Researcher: The target is the FKBP-type PPIase domain of trigger factor from Rhizorhabdus wittichii: GDLVVLDFAGSVDGVAFEGGTGTGMSVELGSGRLIPGFEDQLEGIKKGESRSLNVTFPKDYGEKSLAGKAAVFEVTATDVRVPGET

The starting antibody Fv, numbered sequentially along each chain, is: VH: EVQLVQSGAEVKKPGESLKISCKGSGYDFDYYWIGWVRQMPGKGLEWMGDINLYNDKITYSEKFKVQVTISADKSISTAYLQWSSLKASDTAMYYCARGDYPEGGFEISGYAYWGQGTLVTVSS VL: DIVMTQTPLSLSVTPGQPASISCRSSQSLVDRNGNTWLHWYLQKPGQSPQLLIYKVSNRASGVPDRFSGSGSGTDFTLKISRVEAEDVGVYYCSQDIDLPVTFGQGTKVEIK

In silico complex, binder last:
Amino acid sequence: GDLVVLDFAGSVDGVAFEGGTGTGMSVELGSGRLIPGFEDQLEGIKKGESRSLNVTFPKDYGEKSLAGKAAVFEVTATDVRVPGET
Amino acid sequence: EVQLVQSGAEVKKPGESLKISCKGSGYDFDYYWIGWVRQMPGKGLEWMGDINLYNDKITYSEKFKVQVTISADKSISTAYLQWSSLKASDTAMYYCARGDYPEGGFEISGYAYWGQGTLVTVSS
Amino acid sequence: DIVMTQTPLSLSVTPGQPASISCRSSQSLVDRNGNTWLHWYLQKPGQSPQLLIYKVSNRASGVPDRFSGSGSGTDFTLKISRVEAEDVGVYYCSQDIDLPVTFGQGTKVEIK
Repeated sequence: GDLVVLDFAGSVDGVAFEGGTGTGMSVELGSGRLIPGFEDQLEGIKKGESRSLNVTFPKDYGEKSLAGKAAVFEVTATDVRVPGET
Repeated sequence: EVQLVQSGAEVKKPGESLKISCKGSGYDFDYYWIGWVRQMPGKGLEWMGDINLYNDKITYSEKFKVQVTISADKSISTAYLQWSSLKASDTAMYYCARGDYPEGGFEISGYAYWGQGTLVTVSS
Repeated sequence: DIVMTQTPLSLSVTPGQPASISCRSSQSLVDRNGNTWLHWYLQKPGQSPQLLIYKVSNRASGVPDRFSGSGSGTDFTLKISRVEAEDVGVYYCSQDIDLPVTFGQGTKVEIK
């Protein structure tokens, strides 16, 4: 699907974690590369829309402080593009 | 400990069917995709396709698209590669492999874990 | 399909000496986020492939620091600072920025 450009801020138990905040991240919906649940919860997002995404890190995740933890990502779509357009 | 254990070696005749398996353990099976890689005797690695176990999306290399079927049974954490009619040219080692989330990234990349391989020999 | 070309295809090295393997891609491996999706694998004799380096320069868990990767865009290098007997095998570069995933032809490293 669609290409979404996001600003995001992630937290575990209300506490921001290193690497959990960023701007201008491009996500191709349906790519399957991101942690499960992340792309699914962005379906239908419009430019300028904000959402809270609920994601659980896999138990074998390489960053031990995050492994198995539930996180909330506050995201804002700064751009949404139709497939094939750059 | 993440492990991928493949089914044992197979000796088959042309025209026979075959389904080989790759069982994942030590991780959340539905969080990842499983790729299949062929290695013909004395040759390099060829990607055949993969299955995303979260969304069930299957992607095939165009070369293998009509030759094999990729599937999975999530209830037993097992991915499959299947032929309906084997050819002698299917003689090869077949690996399954799983990606990983490297260095705390959000994107799965590369094949960090590999099965031990299943040798398939097809001869008359 | 993105073609991955390795040079040399075979390399015979005196123990303790450095080795260098080149990999070139037919297209840029850099995505919209600036990530470069180039990986290196080692297949030791009789074994499954193992991930050595991911995303150009990052060593996989357990990989000794004598292995290093570098490069950008379409031109990449794997270096072994001092080759040891356990480093013998076939080295493959690979891209997964686009499907199908593709591998280089492999570089066979032997001890002379």

Modeller: All structures and effects here are computed by a model that predicts and assesses the interface, with nothing measured in a lab.

Researcher: What does heavy Tyr54Phe do in CDR-H2?

Modeller: Predicted binding is essentially unchanged, so the parent stays. The ring still rests against target Pro36 and Gly37, but without its hydroxyl it loses hydrogen bonds to target Asp40 and the Gly37 backbone. Those bonds apparently add little.

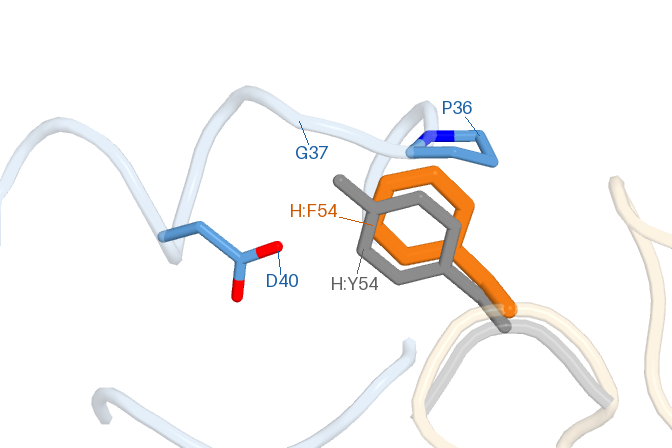
Heavy Tyr54Phe, with the old side chain gray, the new one orange, and target Pro36, Gly37 and Asp40 blue. Dashes in these pictures mark polar contacts in a single prediction; a bond that most other predictions lack is treated as absent in the text.

Researcher: And heavy Tyr101Asp, in CDR-H3?

Modeller: It is predicted to bind far worse. Tyrosine lies against target Ile35, Pro58 and Tyr61, a largely nonpolar patch that probably suits a short, charged side chain poorly. The aspartate cannot be placed reliably, so its contacts are unknown.

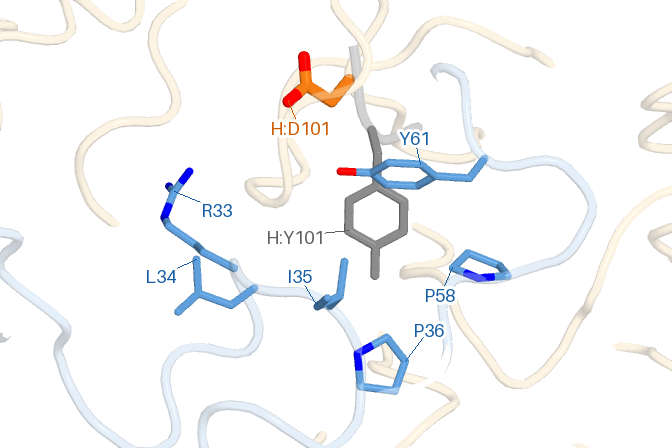
Heavy Tyr101Asp with target Ile35, Pro58 and Tyr61.

Researcher: What about heavy Tyr54Phe together with light Trp37Asp, in the framework?

Modeller: The calculation disfavors the pair. Light position 37 trades packing against target Arg33 for a salt bridge to it, while heavy Phe54 retains only target Pro36. Since heavy Tyr54Phe alone is tolerated, the likely cost is losing tryptophan's broad surface.

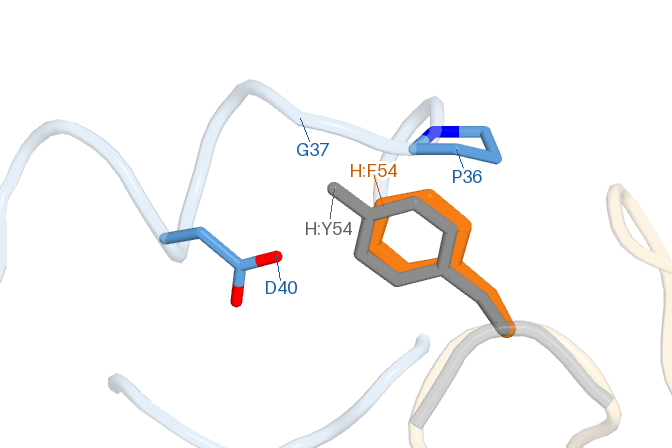
Heavy Tyr54Phe beside target Pro36, Gly37 and Asp40.

Researcher: How do heavy Gly105Val and Phe106Ile fare in CDR-H3?

Modeller: The modelled interaction gets weaker. Heavy Phe106 sits in an aromatic pocket of target Phe8, Phe57 and Phe73. Isoleucine still finds nonpolar partners there, and valine reaches target Phe17 and Phe57, but backbone hydrogen bonds to target Ile35 and Tyr61 disappear. The loop may sit less well, through either substitution.

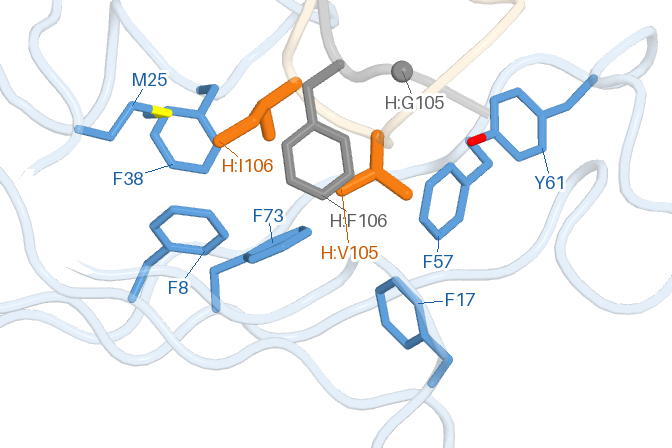
Heavy Gly105Val and Phe106Ile among target Phe8, Phe17, Phe57, Tyr61 and Phe73.

Researcher: What happens with heavy Phe106Tyr and Ser109His?

Modeller: Predicted binding is improved, and this becomes the parent. Tyrosine keeps the aromatic contacts and hydrogen-bonds to the backbone of target Gly19, though the backbone bond to target Ile35 is absent in this model. Histidine, also in CDR-H3, leans on target Arg33 and hydrogen-bonds to it, where serine had no consistent partner. Either substitution could supply the gain.

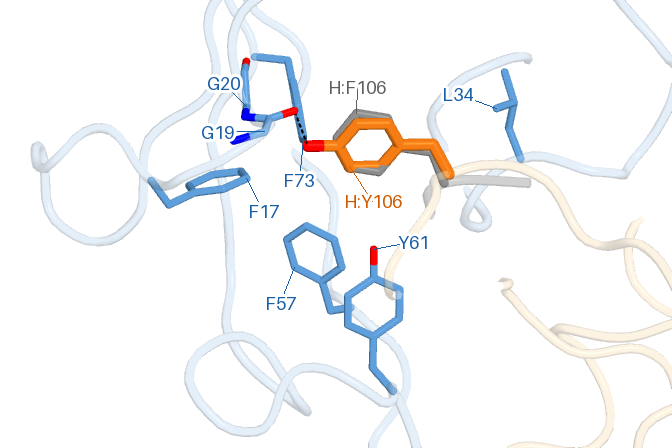
Heavy Phe106Tyr with target Gly19, Phe57 and Phe73.

Researcher: Next, heavy Tyr31Met in CDR-H1 with light Asn33Thr in CDR-L1?

Modeller: Together they are predicted to be damaging. Methionine preserves contact with target Pro36 and Pro58 but loses the hydrogen bond to the Thr56 backbone. Threonine shifts from target Met25 and Ser26 to Ser26 and Val27, giving up the bond to the Ser26 backbone. Either lost polar anchor may matter.

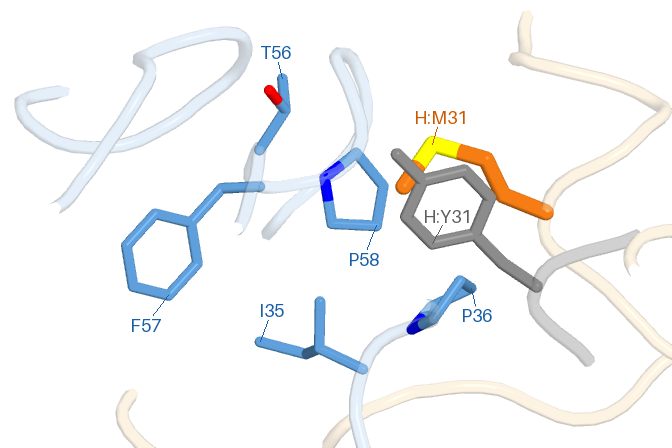
Heavy Tyr31Met near target Pro36, Thr56 and Pro58.

Researcher: What does heavy Gly104Ser do?

Modeller: Predicted binding is sharply reduced. This CDR-H3 glycine only grazes target Tyr61, and serine makes no lasting contact, so direct interactions explain little. Heavy Glu107 and His109 both lose interactions with target Arg33, suggesting that the loop needs a backbone shape that glycine adopts more easily.

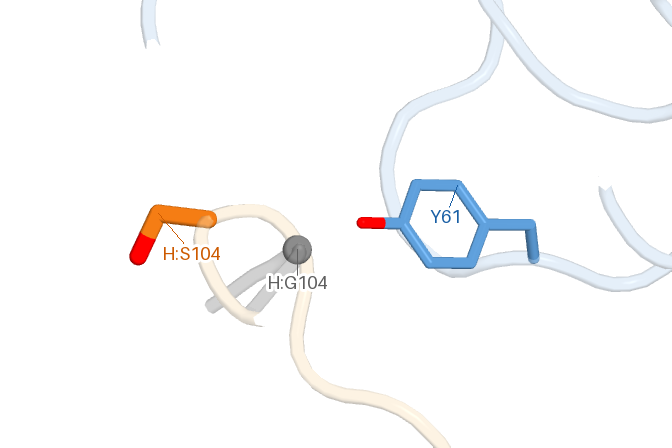
Heavy Gly104Ser with target Tyr61.

Researcher: And heavy Gly99Lys, near the start of that loop?

Modeller: It is predicted to bind better and is carried forward. The contacts do not readily explain why: glycine had no regular partner, and lysine brings a positive charge near target Arg33, itself positive. Heavy Ile108 gains packing against that arginine, so the benefit may be indirect.

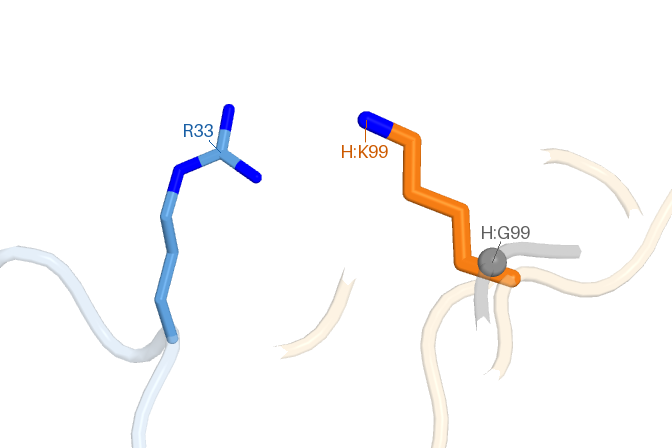
Heavy Gly99Lys with target Arg33.

Researcher: How does heavy Gly105Leu compare with that parent?

Modeller: It is disfavored by the calculation. The backbone hydrogen bond to target Tyr61 survives, but leucine adds no contact, and heavy His109 no longer rests against target Arg33. Bulk here may disturb the loop, which would also fit the valine trial.

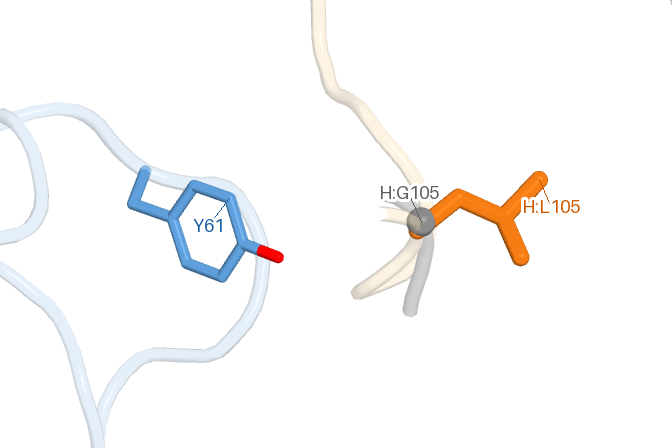
Heavy Gly105Leu beside target Tyr61.

Researcher: What about heavy Tyr106Trp with Ile108Gly?

Modeller: The modelled interaction gets much weaker. Tryptophan occupies the pocket and gains a backbone bond to target Tyr61, but lacks the hydrogen bonds to target Gly19 and Ile35 seen in the current parent. Glycine keeps the backbone pairing with target Arg33 but has no side chain to lay against it. This trial cannot separate the effects.

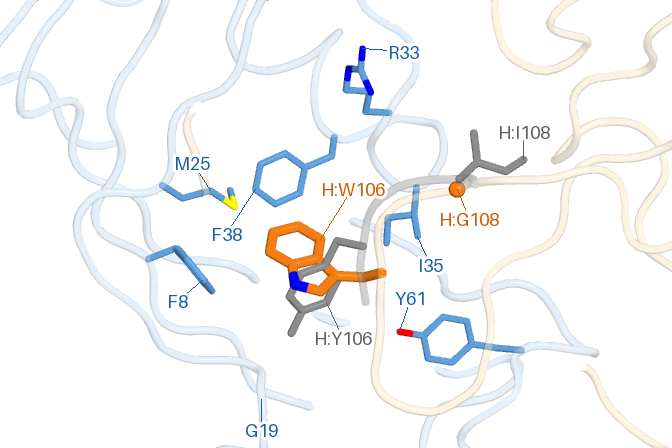
Heavy Tyr106Trp and Ile108Gly with target Phe8, Gly19, Arg33 and Ile35.

Researcher: And heavy Asn55Gly, in CDR-H2, with heavy Tyr106Asn?

Modeller: That design is predicted to bind much worse. Position 55 loses only a glancing contact with target Gly32. At 106, the small, polar asparagine gives up the aromatic packing and hydrogen bonds, merely brushing target Arg33, Leu34, Ile35 and Tyr61. Vacating the pocket seems the likelier cause, though it is not isolated.

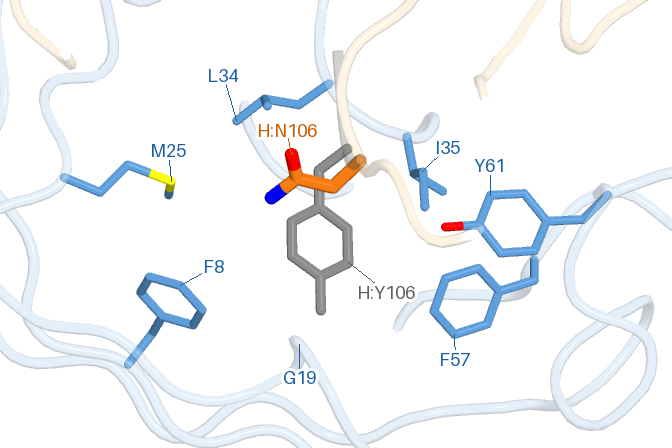
Heavy Tyr106Asn with target Phe8, Gly19, Ile35 and Phe57.

Researcher: What does heavy Ile108Ala do alone?

Modeller: It is predicted to be severely damaging. Like glycine, alanine keeps the backbone pairing with target Arg33 while losing both the packing and a further hydrogen bond to it. Heavy Trp33 also loses contact with that arginine. The larger isoleucine probably holds it where other binder residues can reach it.

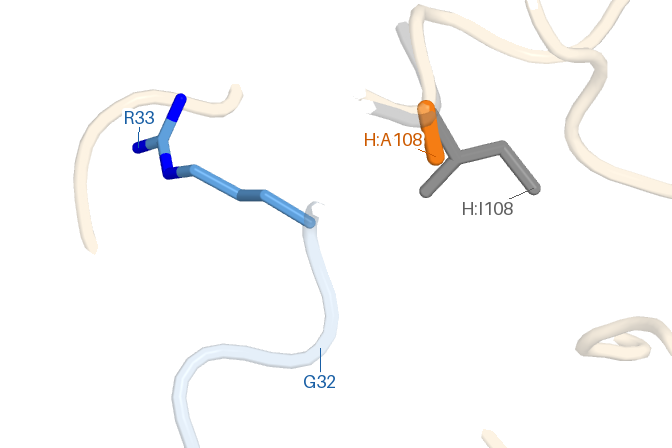
Heavy Ile108Ala near target Gly32 and Arg33.

Researcher: How about heavy Tyr101Ile?

Modeller: Predicted binding is greatly reduced. Isoleucine touches the same target residues, Ile35, Pro58 and Tyr61, so these contacts alone do not explain it. Elsewhere, heavy Tyr32, Trp33 and Asn52 lose interactions. Together with the aspartate result, this suggests that tyrosine's shape matters beyond simple hydrophobicity.

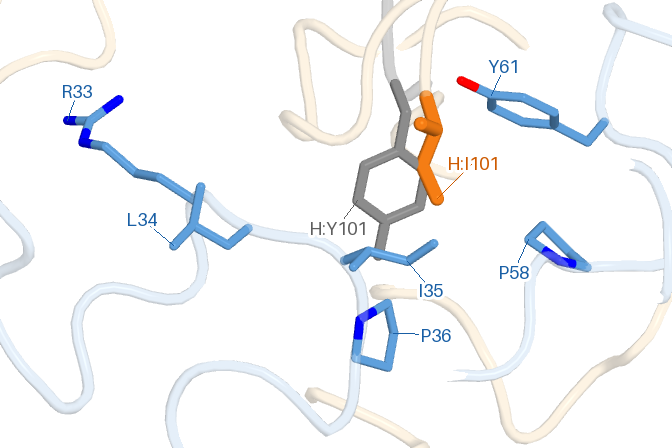
Heavy Tyr101Ile with target Ile35, Pro58 and Tyr61.

Researcher: What comes of heavy Gly105Ser with light Pro100Ser, in CDR-L3?

Modeller: The modelled interaction gets stronger, and both substitutions enter the parent. Heavy Ser105 keeps the backbone bond to target Tyr61 and may be small enough to leave the loop undisturbed. Light position 100 has no persistent target contact before or after, but the backbone of nearby light Asp98 now hydrogen-bonds to target Arg33. Removing proline might let CDR-L3 adjust, though neither substitution can be credited alone.

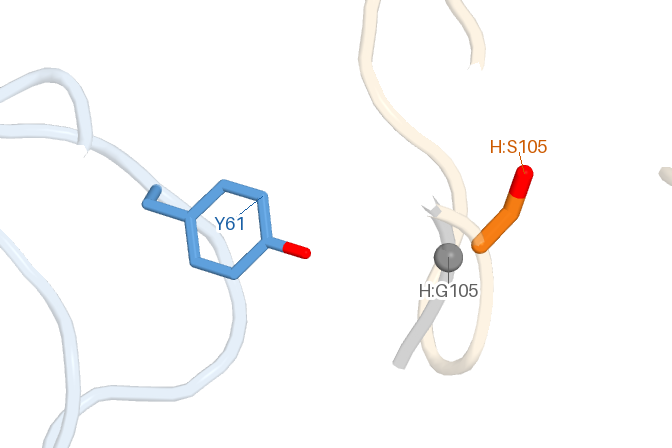
Heavy Gly105Ser beside target Tyr61.

Researcher: And heavy Tyr101Arg with Tyr106Trp?

Modeller: The calculation strongly disfavors them. Arginine gains a hydrogen bond to the backbone of target Leu34 but leaves Pro58. Tryptophan stays in the pocket, yet loses contact with target Phe57 and the bond to Gly19. Both may fit less well than tyrosine, and a new salt bridge between light Asp96 and target Arg33 does not compensate.

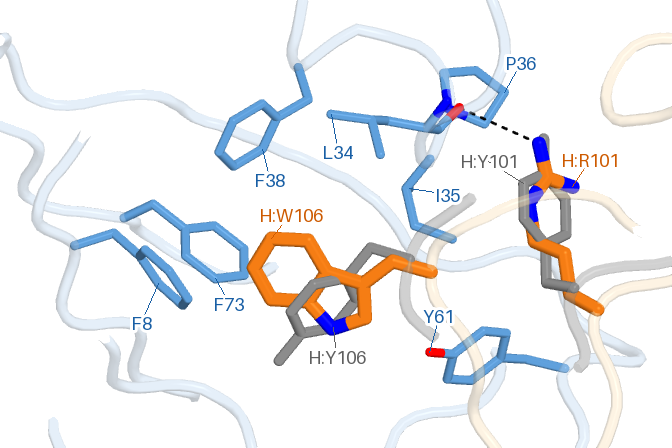
Heavy Tyr101Arg and Tyr106Trp with target Phe8, Leu34, Ile35, Tyr61 and Phe73.

Researcher: What about heavy Lys57Ala, in CDR-H2, with heavy Tyr106Phe?

Modeller: They are predicted to be tolerated, with no clear change, so the parent stays. Alanine drops a faint contact with target Gly30. Phenylalanine keeps the aromatic contacts and the backbone bond to target Ile35, while losing the bond to Gly19. Unless the substitutions offset each other, the ring seems to matter more than its hydroxyl.

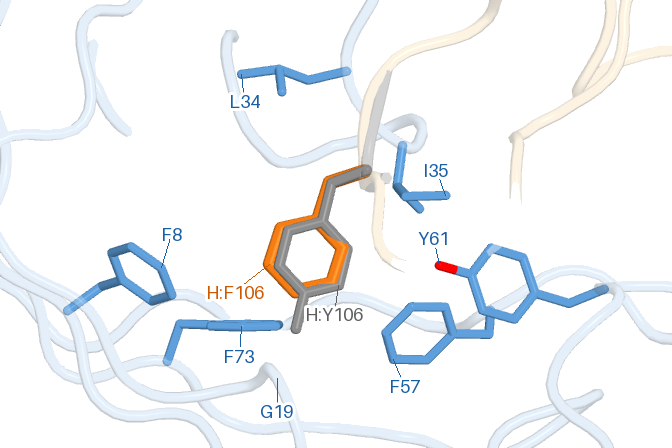
Heavy Tyr106Phe with target Phe8, Gly19, Ile35, Phe57 and Phe73.

Researcher: Which design is best overall?

Modeller: The one carrying heavy Gly99Lys, Gly105Ser, Phe106Tyr and Ser109His with light Pro100Ser. It is predicted to bind far better than the start, with a confidently modelled interface: VH: EVQLVQSGAEVKKPGESLKISCKGSGYDFDYYWIGWVRQMPGKGLEWMGDINLYNDKITYSEKFKVQVTISADKSISTAYLQWSSLKASDTAMYYCARKDYPEGSYEIHGYAYWGQGTLVTVSS VL: DIVMTQTPLSLSVTPGQPASISCRSSQSLVDRNGNTWLHWYLQKPGQSPQLLIYKVSNRASGVPDRFSGSGSGTDFTLKISRVEAEDVGVYYCSQDIDLSVTFGQGTKVEIK

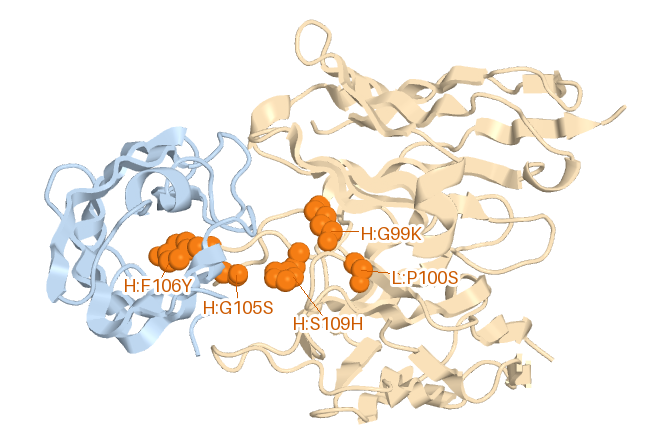
The final complex, with the target pale blue, the binder pale orange and side chains that differ from the start as orange spheres.

Researcher: So what does this target want from a binder?

Modeller: The predictions favor an interface centered on CDR-H3, with tyrosine or phenylalanine at heavy 106 in the target's aromatic pocket and tyrosine at heavy 101 against target Ile35, Pro58 and Tyr61. They also favor surrounding target Arg33 with the bulk of heavy Ile108, the ring of heavy His109 and backbone hydrogen bonds from CDR-L3. Glycine is preferred at heavy 104, a small residue at heavy 105 and, for unclear reasons, lysine at heavy 99. The hydroxyl of heavy Tyr54 appears dispensable.

They argue against shrinking heavy Ile108, replacing heavy Tyr101 with charged or branched side chains, and adding bulk at heavy 105. On weaker evidence, from paired substitutions only, they favor histidine at heavy 109 and serine at light 100, keeping heavy Tyr31, light Asn33 and light Trp37, and avoiding isoleucine, asparagine or tryptophan at heavy 106.